Designing a minibinder against a PaaI family thioesterase

The binder covered a patch of this PaaI family thioesterase made up of an exposed β-strand edge, a neighboring helix and the loops around them. The strand offered backbone groups for hydrogen bonding, while the helix presented aromatic and other hydrophobic side chains beside a few polar ones.

Target sequence: MPSQDHYRKLENLMHSAPIVKLTRARALIGDGTAEITIPVREEFFHAAHALHGSIYFLALDNAAFFAVNSLVEDVFVLTASFTTYLTRPVTSGEIRAAGKVVSRGNSQFIAESVLYDEDGKEIGRGNGIFVKSRIALDERVGYTA

Starting minibinder, 66 residues: NEEDKRPVRYVIPAEILPAADGKHRYLKASFSVVMEDGGPPSDNQLIEGRALTFQVLQAVSPDWVN

Predicted structure:
Amino acid sequence: MPSQDHYRKLENLMHSAPIVKLTRARALIGDGTAEITIPVREEFFHAAHALHGSIYFLALDNAAFFAVNSLVEDVFVLTASFTTYLTRPVTSGEIRAAGKVVSRGNSQFIAESVLYDEDGKEIGRGNGIFVKSRIALDERVGYTA
Amino acid sequence: NEEDKRPVRYVIPAEILPAADGKHRYLKASFSVVMEDGGPPSDNQLIEGRALTFQVLQAVSPDWVN
Repeated sequence: MPSQDHYRKLENLMHSAPIVKLTRARALIGDGTAEITIPVREEFFHAAHALHGSIYFLALDNAAFFAVNSLVEDVFVLTASFTTYLTRPVTSGEIRAAGKVVSRGNSQFIAESVLYDEDGKEIGRGNGIFVKSRIALDERVGYTA
Repeated sequence: NEEDKRPVRYVIPAEILPAADGKHRYLKASFSVVMEDGGPPSDNQLIEGRALTFQVLQAVSPDWVN
């Protein structure tokens, strides 16, 4: 049902967020799916010199979040709860989170995501519950062609 | 606003757990937003719960690296 126009506007929304200047995250959004890629940079390391767990969460949550919002054309969704598993360290390359909607309810969406390193090895995963907000998808939030 | 001031608990557990191989550990972290009145959290309370999760992960992440 949602058009390619909606997916492109959501990608532009994500790319326009100020945090993306730091993360260099890229999004590819489809029908109930999203892929988030982030280059691994030393600025993202914890003291033991591997990718900080907060970046895992950012990628996993965003992938699930945008997978859900691909199905919702009028408002942002928001993460209501999320569980993240960080299973392997990573020190270089690019990480890729693949998110998908697994349940669409009247009041809640369930989505999951898996995070991979550049060699395709799983390094984390997550799942969560998402709800519609009152925040409109419009030009003020970067929802533009 | 008044919705943002309703009594709320931010529940953000983080656990370091042994992997099945006996050599590695992994980190499990969750968040949820629990309202004292049983109603739905406001948008800003959900945003805050997510934001606090980054702080928790920042505080515990070095301990889970093998």

In the starting model, binder residues 26 to 31 paired as a strand with the target's edge, which ran from L78 to L86. The binder's helix lay across the target's S54, F57 and L58. Each trial made one mutation in the binder and was compared with the baseline, the best design up to that point. All structures and binding effects here were computed, and none has been tested by experiment.

Trial 1 made F31I, and predicted affinity fell sharply. In the binder's strand, F31 had rested against the target's F57 and T79 through F82, with its backbone hydrogen bonded to F82. The variant could not be placed reliably on the target. Isoleucine is also hydrophobic, but shorter and branched near the backbone, so it probably could not fill the ring's space.

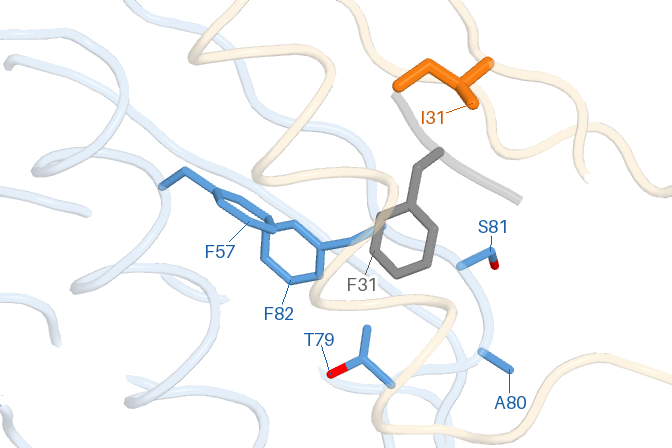
F31I overlaid on the baseline pose near target F57 and T79 to F82, with the old side chain gray, the new one orange and target residues blue. These views use one predicted model apiece and draw its polar contacts as dashes; only those that persist from model to model count as bonds in the text.

L57Y, in trial 2, left computed binding about level. The binder's helical L57 had sat against the target's G53, S54 and F57. Tyrosine kept those contacts, reached L86 and hydrogen bonded to T84, while binder F31 lost touch with target A80. There seemed to be room for a ring, but no net benefit, and leucine stayed.

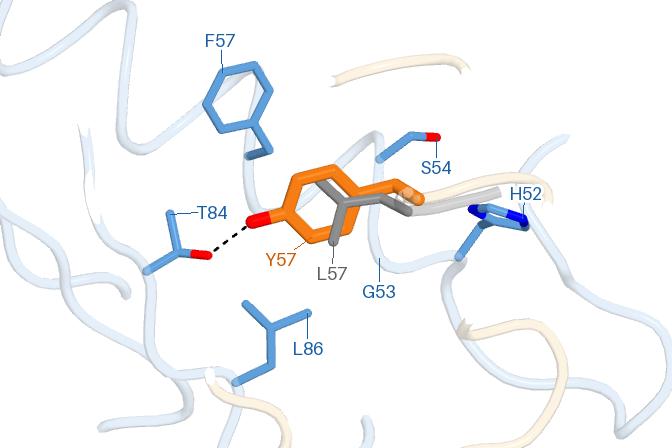
L57Y with target H52, G53, S54, F57, T84 and L86.

Trial 3 tried W64L, which brought a large predicted loss. At the end of the binder's helix, W64 had leaned on the target's L86 and R88. With leucine, no dependable pose emerged. A broad indole can cover both a hydrophobic side chain and the stem of an arginine, and leucine was likely too small to do the same.

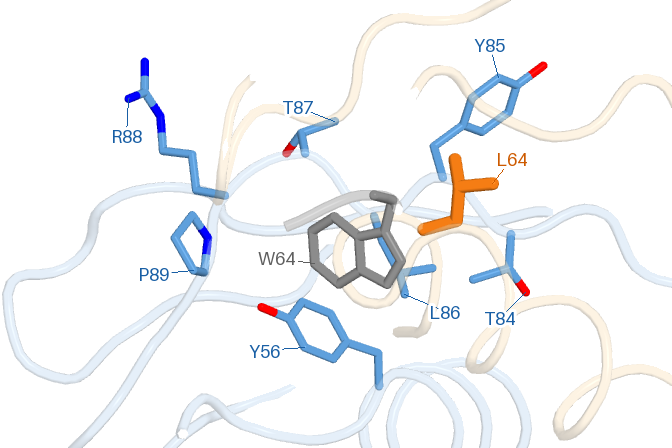
W64L overlaid on the baseline pose, with target Y56 and T84 to P89.

With A29L in trial 4, computed binding dropped steeply. A29 sat in the middle of the binder's pairing strand, its backbone hydrogen bonded to target T84. The leucine variant had no trustworthy placement, so its contacts were unknown. One plausible reading is that the larger side chain crowded a spot where the strands had to approach closely.

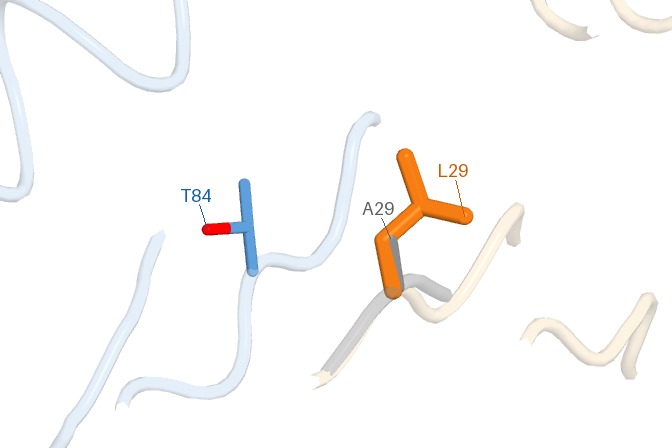
A29L beside target T84.

Trial 5, S61A, made little difference to the prediction. S61, late in the binder's helix, had only grazed the target's H46, and alanine made no lasting contact. The hydroxyl apparently contributed little in this design, and the starting sequence remained the baseline.

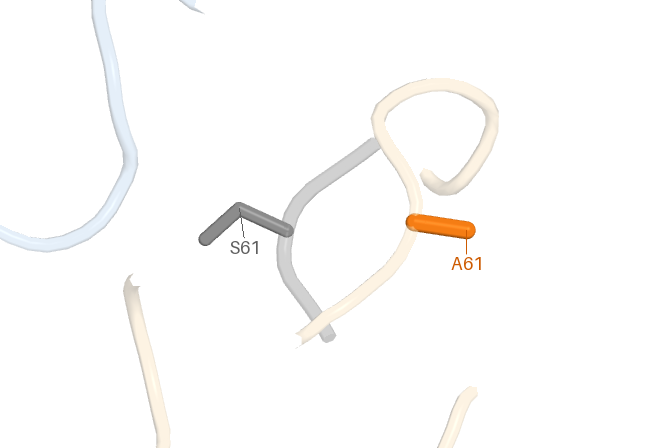
S61A, with the earlier binder overlaid on the new pose and no target residue near enough to draw.

In trial 6, R25P came out ahead in the prediction. Both residues merely brushed the target's T87 from the loop leading into the binder's pairing strand. The differences lay elsewhere: binder S61 gained a hydrogen bond to target H52, W64 met T87 and V65 met A48, while S30 lost its hydrogen bond to T83. Proline restricts the backbone and may have steadied the entry to the strand. R25P joined the baseline.

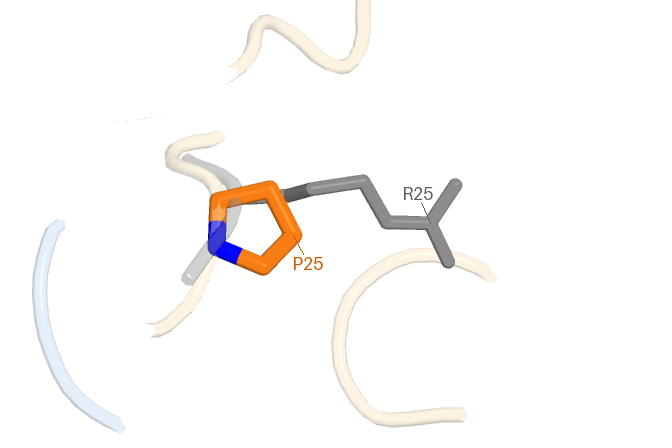
R25P, with no target residue within drawing range.

Trial 7 introduced T53F, and predicted affinity rose. In the binder's helix, T53 had touched only the target's F57, whereas phenylalanine reached both F57 and T84. The ring plausibly filled space between the target's helix and strand. That seemed to outweigh the contacts given up, binder K28 with target T83 and F31 with F57, along with the hydrogen bond from R50 to N62. The baseline became R25P+T53F.

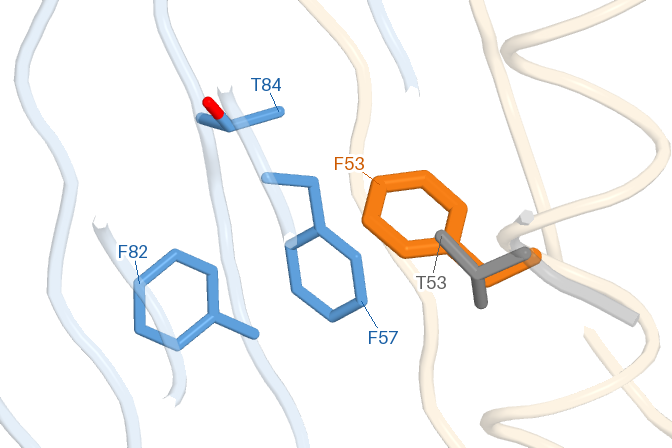
T53F with target F57, F82 and T84.

A19D, in trial 8, gave a predicted loss. Neither residue at this binder loop position held any contact with the target. Farther away, binder S61 traded a hydrogen bond to the target's G53 backbone for contact with H46, P62 left H46 and W64 left Y56. The contacts did not reveal how the new charge caused those shifts.

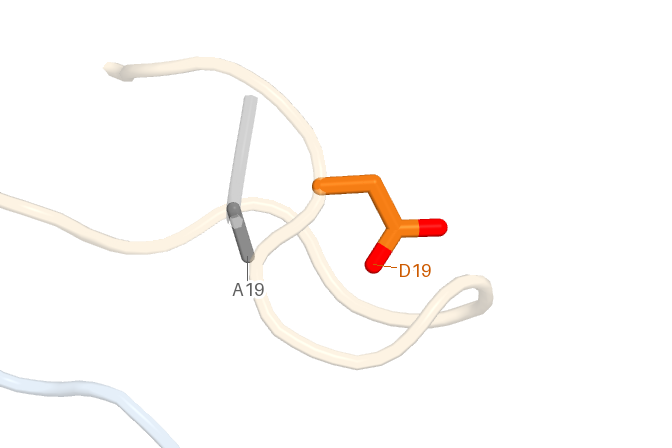
A19D, with no target residue close enough to show.

Trial 9 tested S32E, and computed binding went down. In the binder's strand, S32 had lightly touched the target's A80 and S81. Glutamate settled against S81, but binder F31 lost A80 and V65 lost H46. The longer, charged side chain found no charged partner and may have disturbed the seating of the ring next door.

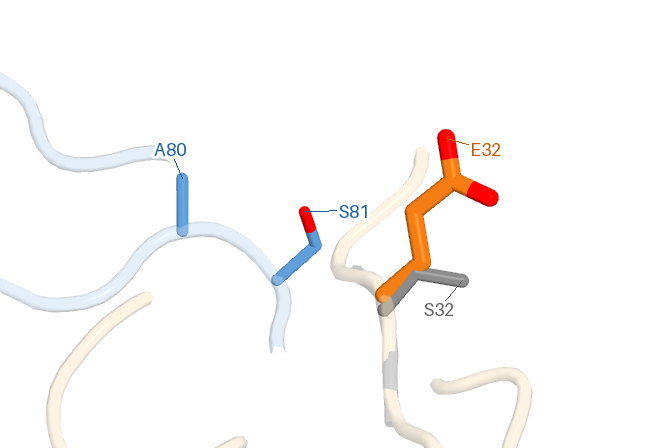
S32E with target A80 and S81.

P25R, in trial 10, came out far behind in the prediction. The binder's P25 had only skimmed target L86 and T87, yet restoring arginine left the complex without a reliable pose. This variant was simply the starting design with T53F, so the benefit of that phenylalanine appeared to depend on the proline, perhaps through the shape of the loop.

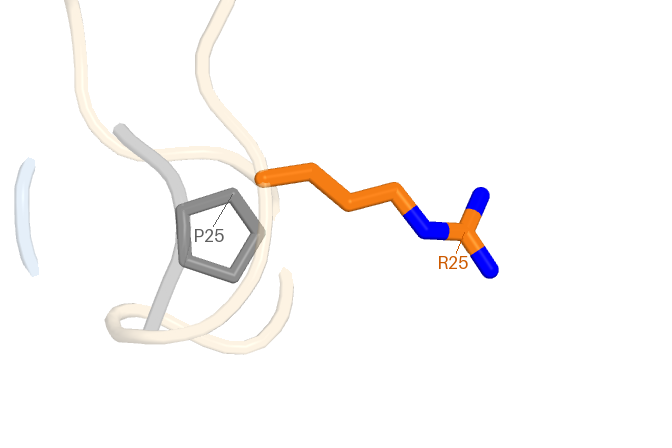
P25R overlaid on the baseline pose, with no target residue near enough to draw.

Trial 11 made L57N, and predicted affinity fell a long way. Of the binder leucine's target partners, G53, S54 and F57, asparagine kept only S54. Binder W64 also came away from Y56 and L86, and P62 from H46, despite some new contacts along the strand. Since tyrosine had been tolerated, the position seemed to need a sizable nonpolar surface, which a short amide lacks.

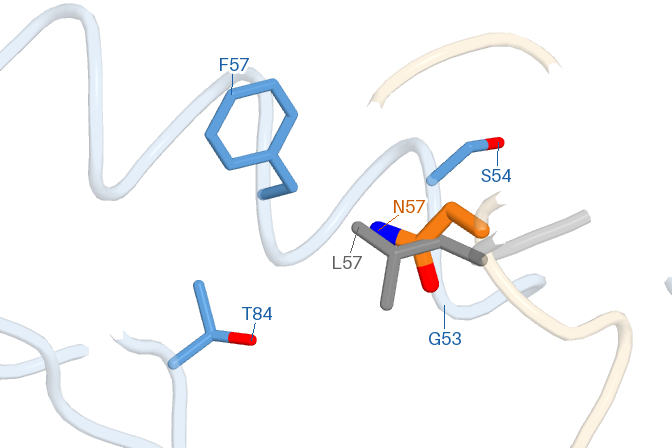
L57N with target G53, S54, F57 and T84.

In trial 12, A29I lowered computed binding. Isoleucine kept the binder's backbone hydrogen bond to target T84, and its neighbors K28, S30 and F31 picked up contacts. However, binder F53 lost T84, F31 lost A80 and S61 lost its bond to G53. Isoleucine generally suits strands, so its bulk was the likelier problem, possibly displacing the F53 ring.

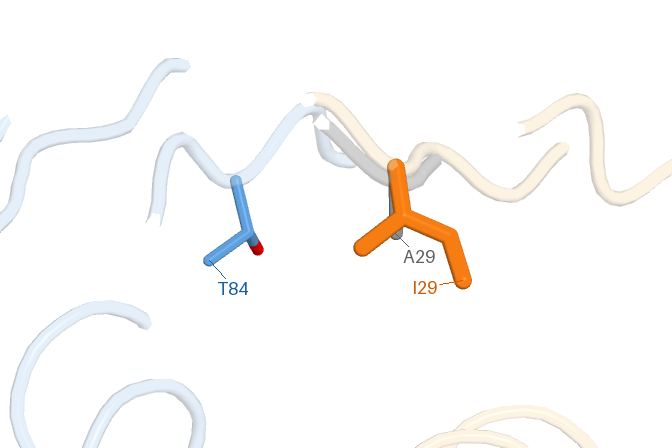
A29I next to target T84.

Trial 13, E3D, left predicted affinity essentially unchanged. In a loop near the binder's N-terminus, E3 had made only glancing contact with the target's R134, and the shorter aspartate did likewise. Despite the opposite charges, neither formed a steady salt bridge.

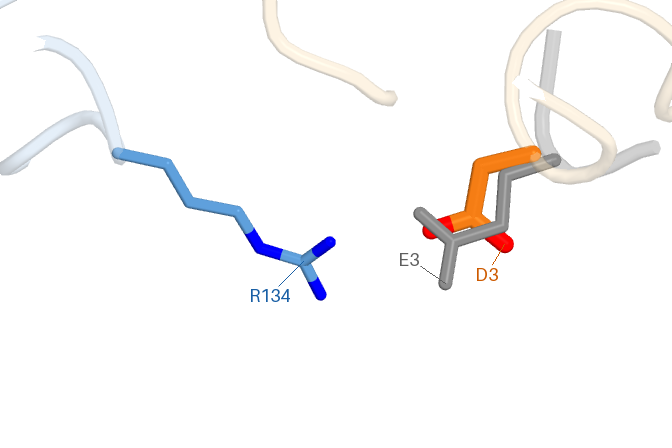
E3D near target R134.

E3Q, in trial 14, was also neutral in the prediction. Glutamine removed the binder's charge at this position and lost the faint contact with target R134. That pairing evidently added little, and E3 was kept.

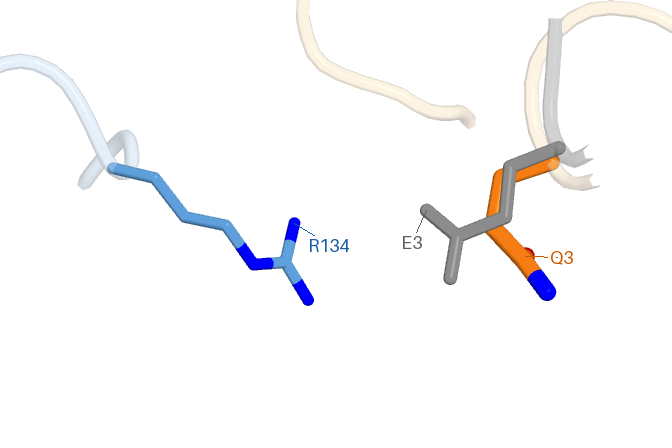
E3Q and target R134.

Trial 15 tried A29Q, for a large predicted loss. Glutamine preserved the backbone pairing with target T84 and added another hydrogen bond to that residue. The binder's helix shifted its contacts, though: A59 and V60 met target H46 and L86, while Q58 lost H52, S61 lost G53 and P62 lost H46. All the larger residues tried here, polar or hydrophobic, had fared worse than alanine, which pointed to limited space.

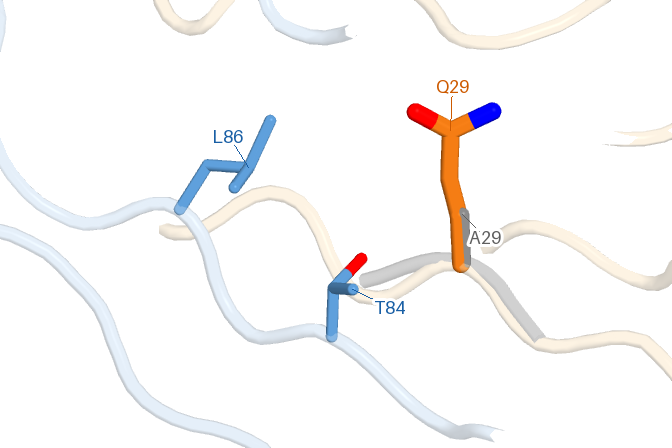
A29Q with target T84 and L86.

With D21E in trial 16, computed binding held steady. Neither acid at this binder loop position stayed in touch with the target. Binder V65 gained contacts with target A48 and A50, but these brought no clear advantage.

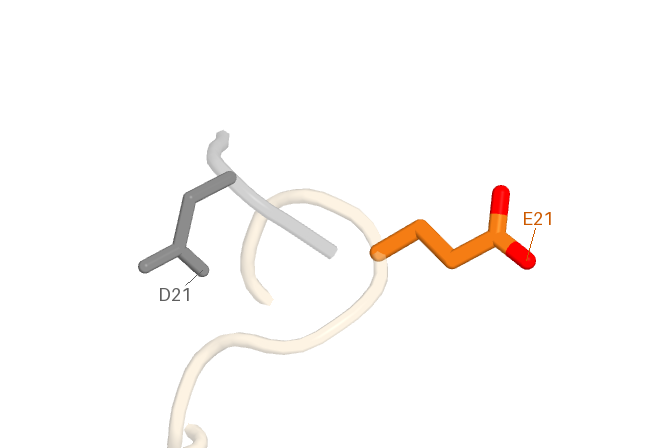
D21E, with the earlier binder overlaid on the new pose and no target residue in drawing range.

Trial 17, D21N, produced no appreciable predicted change. Asparagine likewise stayed clear of the target, and binder V65 again met target A48 and A50. Neither length nor charge seemed to matter much among these substitutions, and D21 stayed.

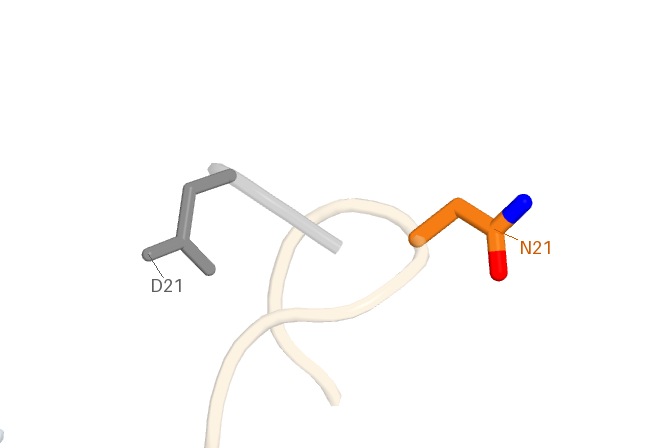
D21N, with the earlier binder overlaid on the new pose and no target residue close enough to draw.

The best design overall was R25P+T53F. It came out far ahead of the start in the prediction, with a confidently modeled interface.

Final sequence: NEEDKRPVRYVIPAEILPAADGKHPYLKASFSVVMEDGGPPSDNQLIEGRALFFQVLQAVSPDWVN

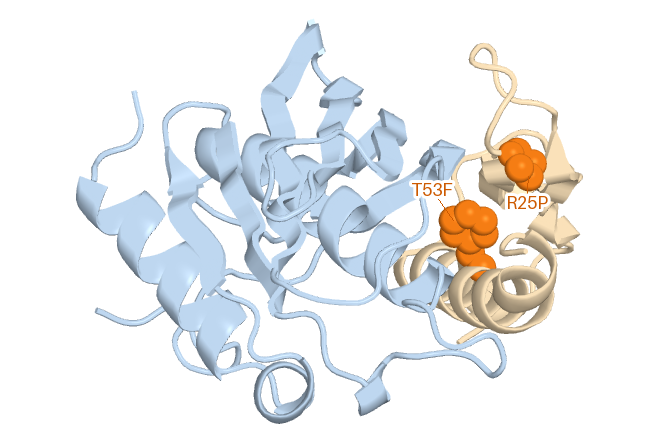
The final complex, with the target pale blue, the binder pale orange and the side chains changed by R25P+T53F as orange spheres.

Against this target, the predictions favored a binder strand whose backbone at positions 27, 29 and 31 paired with the target's L86, T84 and F82. That strand did best with a small alanine at 29, an aromatic ring at 31 and serine rather than glutamate at 32. Proline at 25, just ahead of it, mattered greatly despite hardly touching the target.

On the binder's helix, the predictions favored phenylalanine at 53 to span target F57 and T84, provided P25 was present. They also favored leucine or tyrosine at 57 over target G53, S54 and F57, and tryptophan at 64 against Y56 and L86 to P89. Binder L46, I47 and F54 supplied further hydrophobic contact, R50 formed a salt bridge with target D61, and D43 hydrogen bonded to the R134 backbone, though none of these was varied.

The changes to avoid, by these predictions, were added bulk at binder position 29, smaller aliphatic residues at 31 or 64, a short polar residue at 57, arginine at 25 and acids at 19 or 32. Conservative swaps at 3 and 21 made little difference. The modeled interface did best with close backbone pairing and large nonpolar side chains where the target had room for them.